# Design review: an antibody Fv against a regulator of ribonuclease activity B domain

## The starting design and how it sits

The starting design is an antibody Fv with a heavy chain (HC) and a light chain (LC): VH: QVQLVQSGAEVKKPGASVKVSCKASGYSFTLHKLHWVRQAPGQGLEWMGYIIALFDVTKYNEKFKGKATMTSDTSASTAYMELSSLRSDDTAVYYCARDAQPLGPFGYWGQGTTVTVSS VL: DIVMTQSPSTLSASVGDRVTITCKASQSISKFVAWYQQKPGKAPKLLISDANTLQSGVPSRFSGSGSGTEFTLTISSLQPDDFATYFCQQWLKTPTTFGQGTKLEIK

Its target is a regulator of ribonuclease activity B domain-containing protein from Paracoccaceae: MDLKQQKAETEQVFREIQSMESLPEKACINFQFVTDEPKADWDGFTEAAEAAGYTVEWYEADDEDDEDCLEITTGPVVLTFENLWAEEEKLTLMAAIYGFIADGWGFFEEE

Predicted structure:
Amino acid sequence: MDLKQQKAETEQVFREIQSMESLPEKACINFQFVTDEPKADWDGFTEAAEAAGYTVEWYEADDEDDEDCLEITTGPVVLTFENLWAEEEKLTLMAAIYGFIADGWGFFEEE
Amino acid sequence: QVQLVQSGAEVKKPGASVKVSCKASGYSFTLHKLHWVRQAPGQGLEWMGYIIALFDVTKYNEKFKGKATMTSDTSASTAYMELSSLRSDDTAVYYCARDAQPLGPFGYWGQGTTVTVSS
Amino acid sequence: DIVMTQSPSTLSASVGDRVTITCKASQSISKFVAWYQQKPGKAPKLLISDANTLQSGVPSRFSGSGSGTEFTLTISSLQPDDFATYFCQQWLKTPTTFGQGTKLEIK
Repeated sequence: MDLKQQKAETEQVFREIQSMESLPEKACINFQFVTDEPKADWDGFTEAAEAAGYTVEWYEADDEDDEDCLEITTGPVVLTFENLWAEEEKLTLMAAIYGFIADGWGFFEEE
Repeated sequence: QVQLVQSGAEVKKPGASVKVSCKASGYSFTLHKLHWVRQAPGQGLEWMGYIIALFDVTKYNEKFKGKATMTSDTSASTAYMELSSLRSDDTAVYYCARDAQPLGPFGYWGQGTTVTVSS
Repeated sequence: DIVMTQSPSTLSASVGDRVTITCKASQSISKFVAWYQQKPGKAPKLLISDANTLQSGVPSRFSGSGSGTEFTLTISSLQPDDFATYFCQQWLKTPTTFGQGTKLEIK
């Protein structure tokens, strides 16, 4: 994996969103992870992320062209690029240990 | 070059505890599973569990829950395994090992630590 | 737990012989088998991963095959350095488990 390139891509997207919209001060950040590795450890990654304080959901593909994914959600954080990247980097490194690849992110305000 | 160096041999009485260390070098200590494997005298290999230092995550073989406690010190690139309430059948060589690649078998091994429990 | 059963438990052979060691899994593990060599007083050394992938620095006389539940390690022409104990390991499911070992002795 190339974390420097991933960071640059995330920053570009974050700054673009920031320039187009009013961002909330705090948000929960959700990250998607996918795998094409048959030996990927879905249960291990879930257990590790939950132990680290994240919420984990498994989404089955809803058509043949989509991949199953594992979505990992933070608690509320102050929404800055620095905090987004800190979470993304951490989870990207964990995912690689269990055979998963980062596949995007989003955020939402907690009600 | 990846290197795992373990603490020296231990002789203990039944009921005691022992803590084995495994100092890692030559790779990013926090980014790999570090496994512990037991080998009783003249016997095969038995997986005990792993630790991932980045998140302080542990996974134990159920057989060793309550017997073994795995910890790490990231600043020292060192993993630890403590065995409690030692019995004579805990006599074994204890290895630390690292995966060759993510989700892979064990490509790198410590030299082993002999723990002898004698009454 | 997945049980890995090796045969034979002990094998006597001469330098130059072709030897084969078998490992059977109690359920399908696809190709997710590794083979290790261990000499007395030493840690195991990884020889083969993914049933047939030879590790760097391992002599080409070692080979592996199999898929599903039955796997073999073959040494095509036995050398003096090859007398050791050999273990298989499945690494598909937790807990990862090892065969009981095959001791390869000089005849």

All structures and binding effects here are computed rather than measured, and may be mistaken. Numbering is sequential along each chain, and binder residues carry an HC or LC prefix.

The Fv covers a helical face of the target and the loops beside it. HC L31, HC K33, HC I52, HC L54 and HC F55 lie across target K90, L93, M94, I97 and Y98. HC Y50 hydrogen-bonds to target Y98, HC V57 rests on target A48, and HC K59 forms a salt bridge with target E47. HC L103 reaches target E37, K39, Y98 and G99. Target K39 also lies against LC F32 and LC W91 and pairs with LC D50.

Each round modifies the parent sequence, the best design up to that point.

## The heavy chain around target Y98

In round 1, the combination of HC T30N, HC Y50D and HC L103W appears to compromise predicted binding severely. The variant cannot be placed reliably, so its contacts are unknown. Aspartate probably cannot reach target Y98 as tyrosine does, and tryptophan may crowd the leucine's site, but the effects cannot be separated.

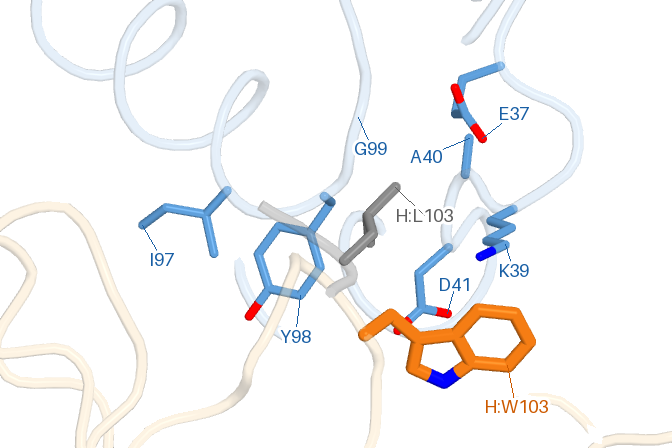
HC L103W near target E37, K39, Y98 and G99, with the old side chain gray, the new one orange and target residues blue. The close-ups each come from a single predicted structure, whose polar contacts are dashed; some don't hold up in repeat predictions, and the text doesn't count them.

Round 2 makes HC T30V and HC Y50T, and the computed effect on binding is a large decrease. HC position 30 grazes target I97 with either side chain. HC T50, however, loses the hydrogen bond to target Y98, and HC L103 leaves target G99. Losing the tyrosine's reach is the likeliest cause. The starting design remains the parent sequence.

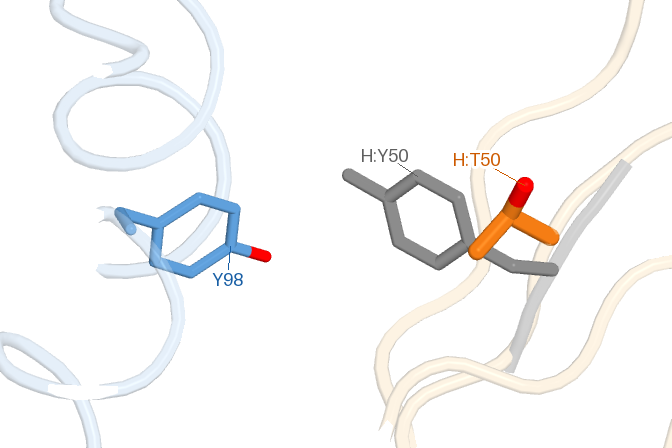
HC Y50T beside target Y98.

## Target K39 and the neighboring helix

After LC W91Y in round 3, predicted affinity increases, and the change is carried forward. Tyrosine lies against target K39 as tryptophan did. Elsewhere, HC L31 loses target L93, HC L103 loses target G99, and the LC D50 salt bridge opens. The smaller ring may fit the lysine better, but the contacts do not explain the gain.

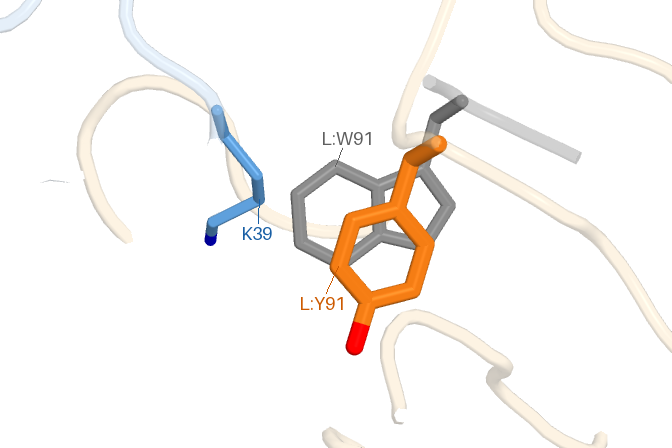
LC W91Y beside target K39.

Round 4 combines HC Y50V, HC F55L and LC F32K, which greatly weaken the modelled association relative to the parent sequence. No dependable pose emerges. In the parent, HC F55 spans target K90, L93, M94 and I97, while LC F32 covers target P38 and K39. Each change removes an interface ring, and the new lysine may also repel target K39.

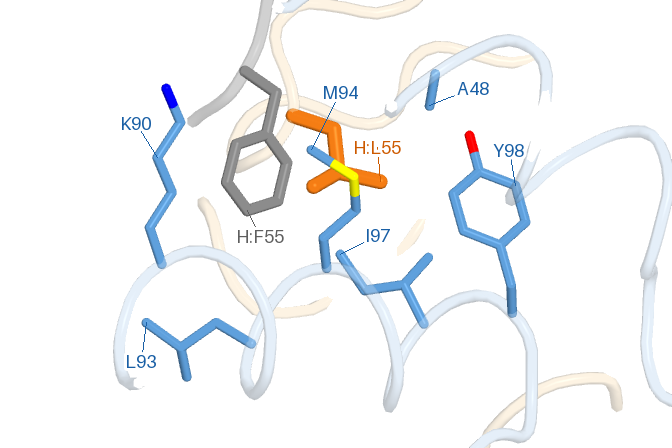
HC F55L, with the variant laid onto the earlier design's pose, near target K90, L93, M94 and I97.

With LC L92I in round 5, the binder is expected to hold the target about as tightly as the parent sequence. Isoleucine, which branches closer to the backbone, loses leucine's contact with target K39, while HC L31 regains target L93. These shifts may be minor or may cancel. Leucine stays.

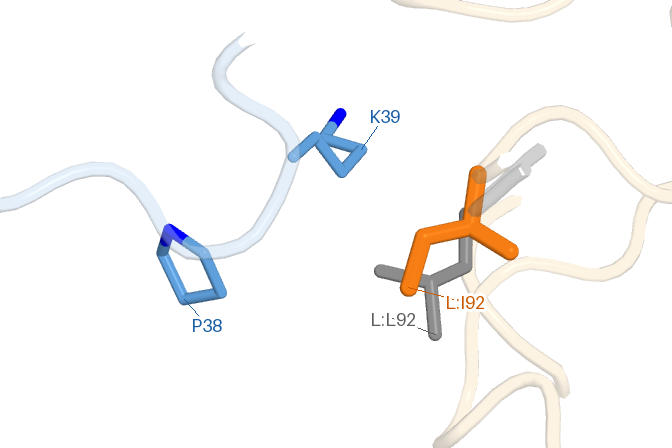
LC L92I near target P38 and K39.

In round 6, the LC F32Y variant's predicted affinity is about unchanged. Both rings sit against target P38 and K39, so the hydroxyl seems tolerated without adding much. HC L31 again meets target L93. The parent sequence is kept.

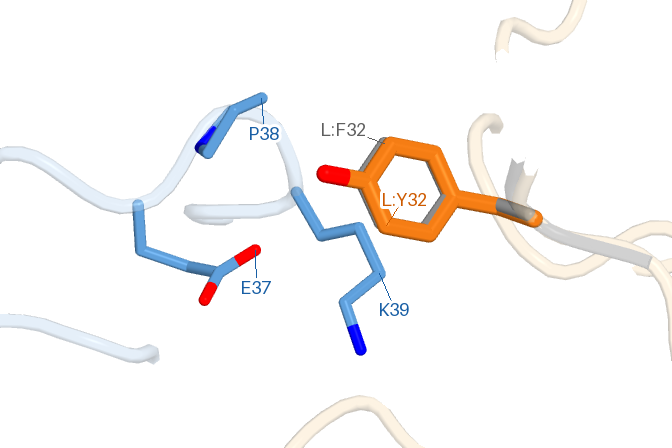
LC F32Y beside target E37, P38 and K39.

## HC CDR3, HC CDR1 and LC CDR3

Round 7 brings HC P102E, HC L103V and LC Y91Q, which appear to impair binding in the prediction. The parent's HC L103 makes a backbone hydrogen bond to target K39. Valine still touches target K39 and Y98 but lacks that bond and the contact with target E37. HC E102 makes no lasting contact, LC Q91 only brushes target K39, and LC L92 loses it. A looser enclosure of the lysine plausibly outweighs a restored LC D50 salt bridge and added packing of HC Y50 against target Y98.

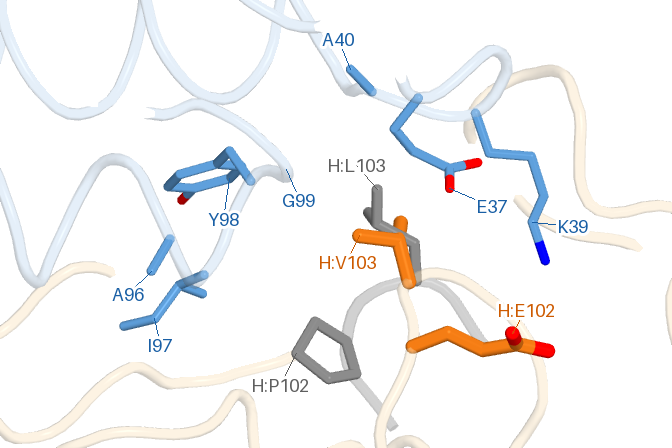
HC L103V and HC P102E near target E37, K39, A96, I97 and Y98.

For HC H32Y in round 8, the computed effect on binding is essentially none. Neither side chain engages the target consistently, which fits that result, and the change is not kept.

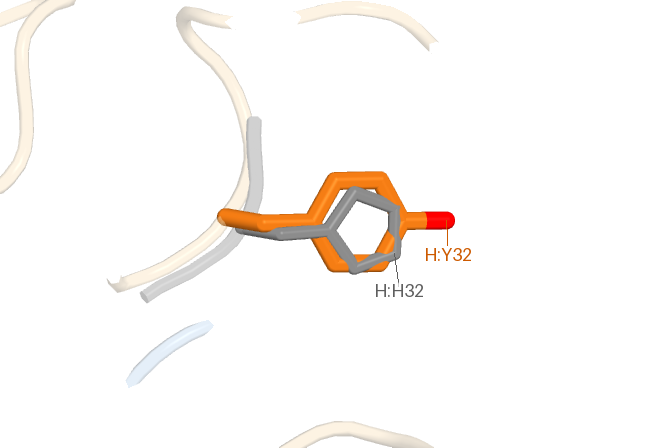
HC H32Y, with no target residue near enough to be drawn.

Following HC P102E, HC L103E and LC L92W in round 9, predicted affinity falls sharply. HC E102 gives up proline's light contacts. HC E103 merely skims target K39, I97, Y98 and G99, without the backbone hydrogen bond. LC W92 does settle against target P38 and K39. Neither glutamate forms a salt bridge with the lysine, and the acidic target E37 and D41 nearby may make charge a poor substitute for leucine.

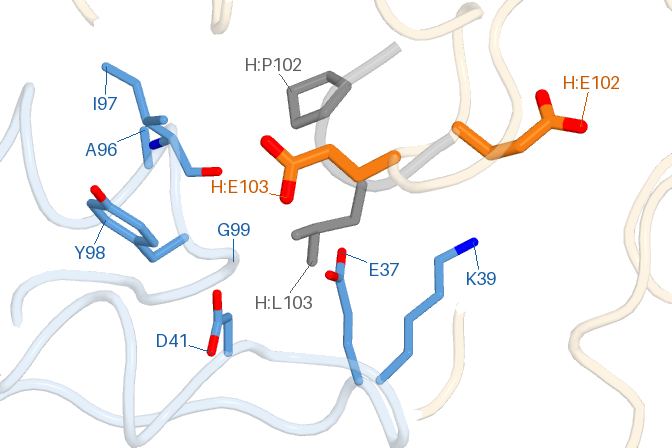
HC L103E and HC P102E near target E37, K39, D41, I97 and Y98.

Round 10 pairs HC L31T with LC Y91H and leaves the modelled association much as it is. HC T31 brushes target L93 and I97, where leucine brushed I97. LC H91 touches target K39 more lightly than tyrosine does, so a smaller ring seems acceptable in this pairing. Neither change is adopted.

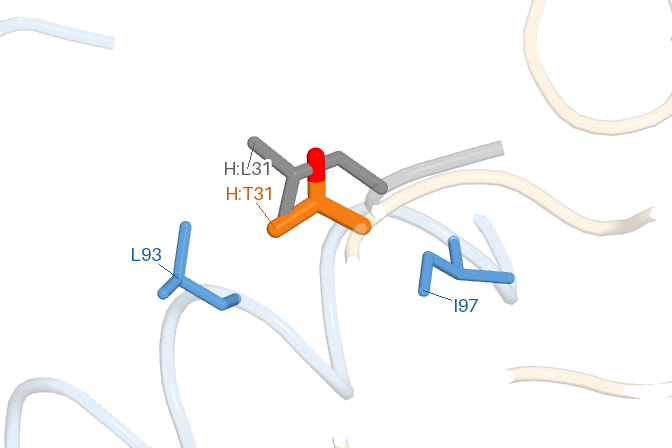
HC L31T near target L93 and I97.

## HC CDR2 and the light-chain loops

With HC Y50W, HC I52E and LC L92F in round 11, the binder is expected to bind far less tightly. HC W50 leans on target Y98 without the hydrogen bond. HC E52 keeps target I97 but loses Y98, and its charge beside a hydrophobic side chain is probably costly. HC F55 loses target L93, while HC L54 gains target I97. LC F92 only grazes target P38 and K39.

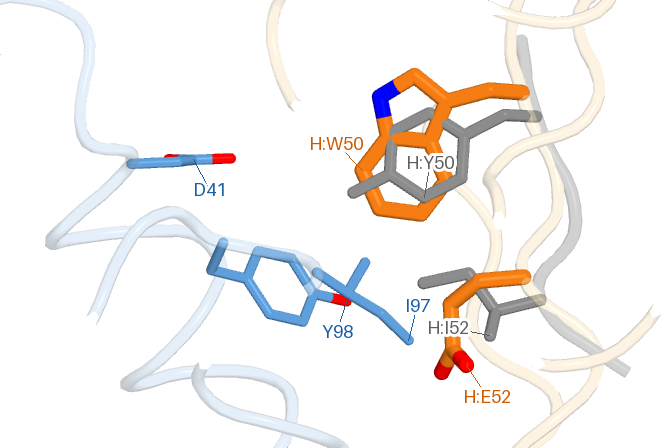
HC I52E and HC Y50W near target D41, I97 and Y98.

Round 12 makes LC L92F alone, and the variant's predicted affinity is roughly maintained. The side chain's contact moves from target K39 to P38, and the parent sequence stands. This tolerance points to the HC changes as the likely source of the loss in round 11.

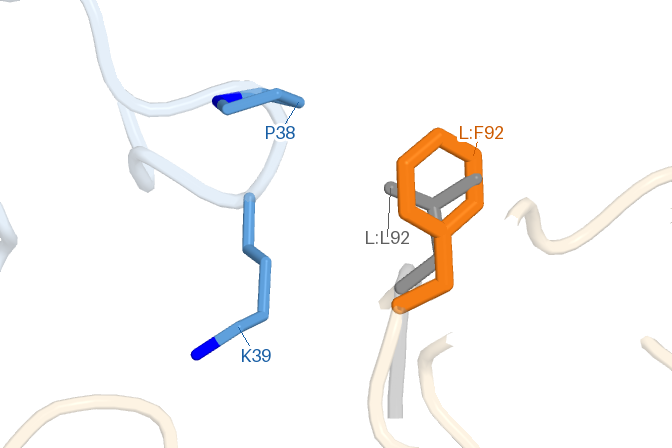
LC L92F beside target P38 and K39.

In round 13, HC L54V, HC F55V and LC D50Y together appear to undermine predicted binding severely. The modelled pose is too uncertain to read. The short valines probably cover less of the helix around target L93 and M94, while tyrosine replaces a negative charge near target K39 with bulk. Any of these could contribute.

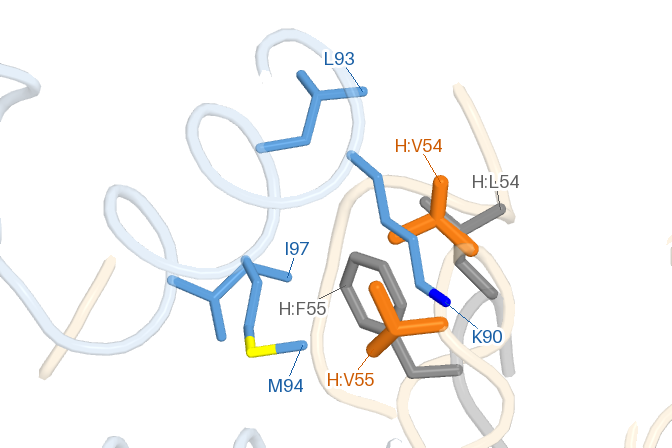
HC F55V and HC L54V near target K90, L93, M94 and I97.

Round 14 makes HC Y50I, HC L103Y and LC L92W, and the computed result is a large decrease in binding. Again there is no trustworthy pose. Isoleucine's side chain cannot hydrogen-bond to target Y98, and the two bulkier residues may crowd target K39.

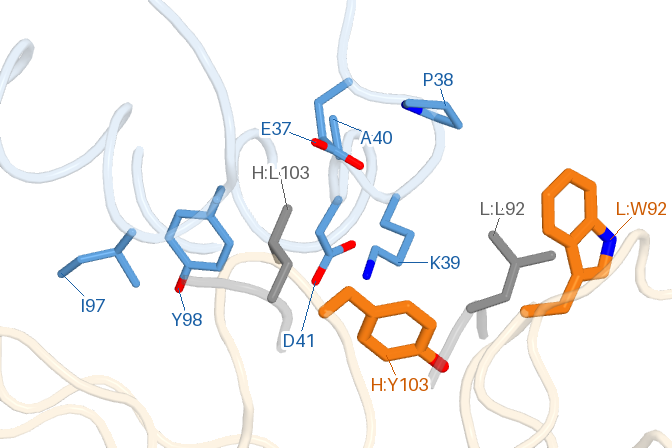
HC L103Y and LC L92W near target E37, P38, K39 and Y98.

After HC F55Y, LC Y91R and LC L92V in round 15, predicted affinity drops far below that of the parent sequence. The Fv shifts, and HC Y55 keeps target K90 but loses L93, M94 and I97. LC R91 puts a positive charge near target K39, and LC V92 loses touch with that lysine. The HC L103 backbone hydrogen bond also goes, as does LC F32's contact with target P38. Repulsion and a hydroxyl on a hydrophobic patch are both plausible causes.

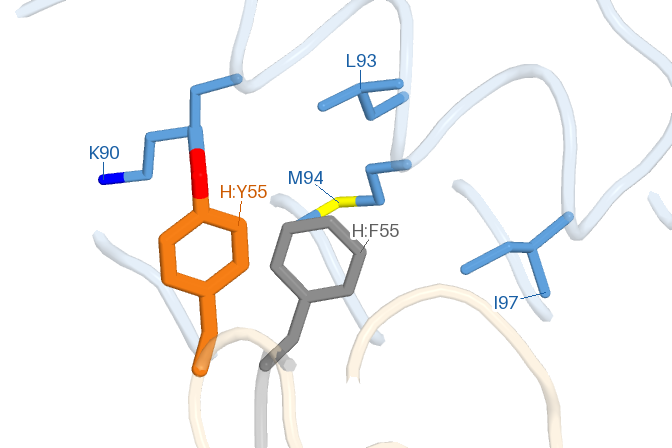
HC F55Y near target K90, L93, M94 and I97.

## The rim of the interface

Round 16 combines HC L54H and LC F32Y, which strengthen the modelled association, and both join the parent sequence. HC H54 gives up leucine's contact with target L93, while LC Y32 keeps target P38 and K39. Since LC F32Y alone is neutral in round 6, the gain probably comes from the histidine or from the pairing. The contacts do not show why.

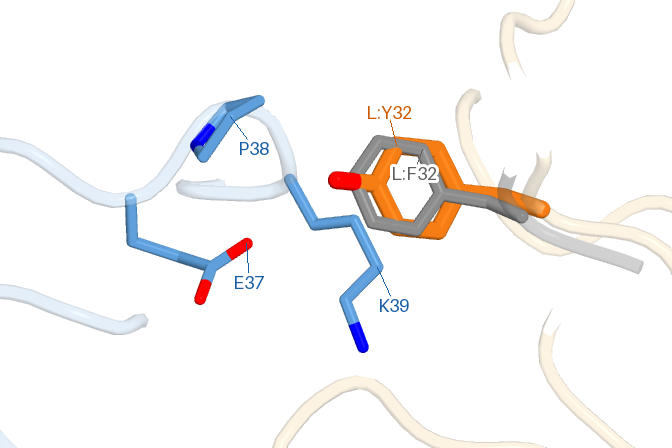
LC F32Y next to target E37, P38 and K39.

With HC H32W, HC A100L and HC Q101E in round 17, the binder is expected to bind more tightly, and all three are kept. HC positions 32 and 100 make no persistent target contact before or after, while HC E101 newly grazes target K39. Charge attraction or better support of the loops could help, but no single change can be credited.

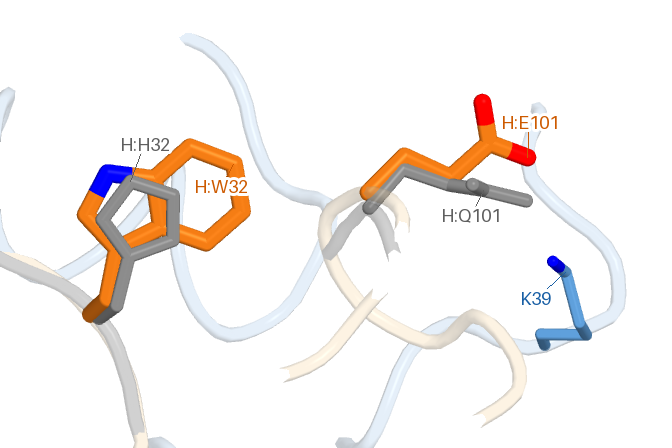
HC Q101E and HC H32W, with target K39.

## The whole interface

The best design carries LC W91Y, LC F32Y, HC L54H, HC H32W, HC A100L and HC Q101E. It is predicted to bind far better than the starting design, and its interface is modelled with confidence.

Its sequence is: VH: QVQLVQSGAEVKKPGASVKVSCKASGYSFTLWKLHWVRQAPGQGLEWMGYIIAHFDVTKYNEKFKGKATMTSDTSASTAYMELSSLRSDDTAVYYCARDLEPLGPFGYWGQGTTVTVSS VL: DIVMTQSPSTLSASVGDRVTITCKASQSISKYVAWYQQKPGKAPKLLISDANTLQSGVPSRFSGSGSGTEFTLTISSLQPDDFATYFCQQYLKTPTTFGQGTKLEIK

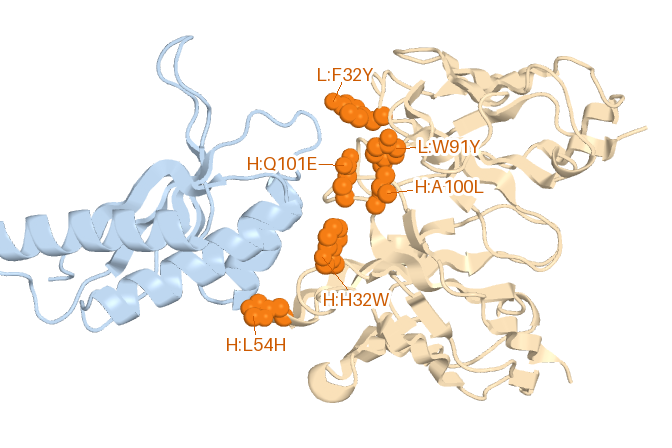
The whole final complex, with the target pale blue, the binder pale orange and side chains that differ from the start as orange spheres.

On the helical face, the predictions favor tyrosine at HC 50 to hydrogen-bond to target Y98, a nonpolar HC I52 against target I97 and Y98, and phenylalanine at HC 55 across target K90, L93, M94 and I97. Every variant that alters one of these fares much worse, although none is changed alone. HC K33, HC V57 and the HC K59 salt bridge persist but are untested.

Around target K39, the predictions favor leucine at HC 103, with its backbone hydrogen bond, and aromatic rings at LC 32 and LC 91. Tyrosine over tryptophan at LC 91 is the only gain shown by a single change. LC 92 is more permissive, accepting isoleucine or phenylalanine, and HC 32 and HC 54 also leave room for variation.

The predictions argue against small side chains at HC 50 or HC 55, acidic ones at HC 52 or HC 103, resizing HC L103, and positive charge beside target K39. Each of these cautions rests on combined changes.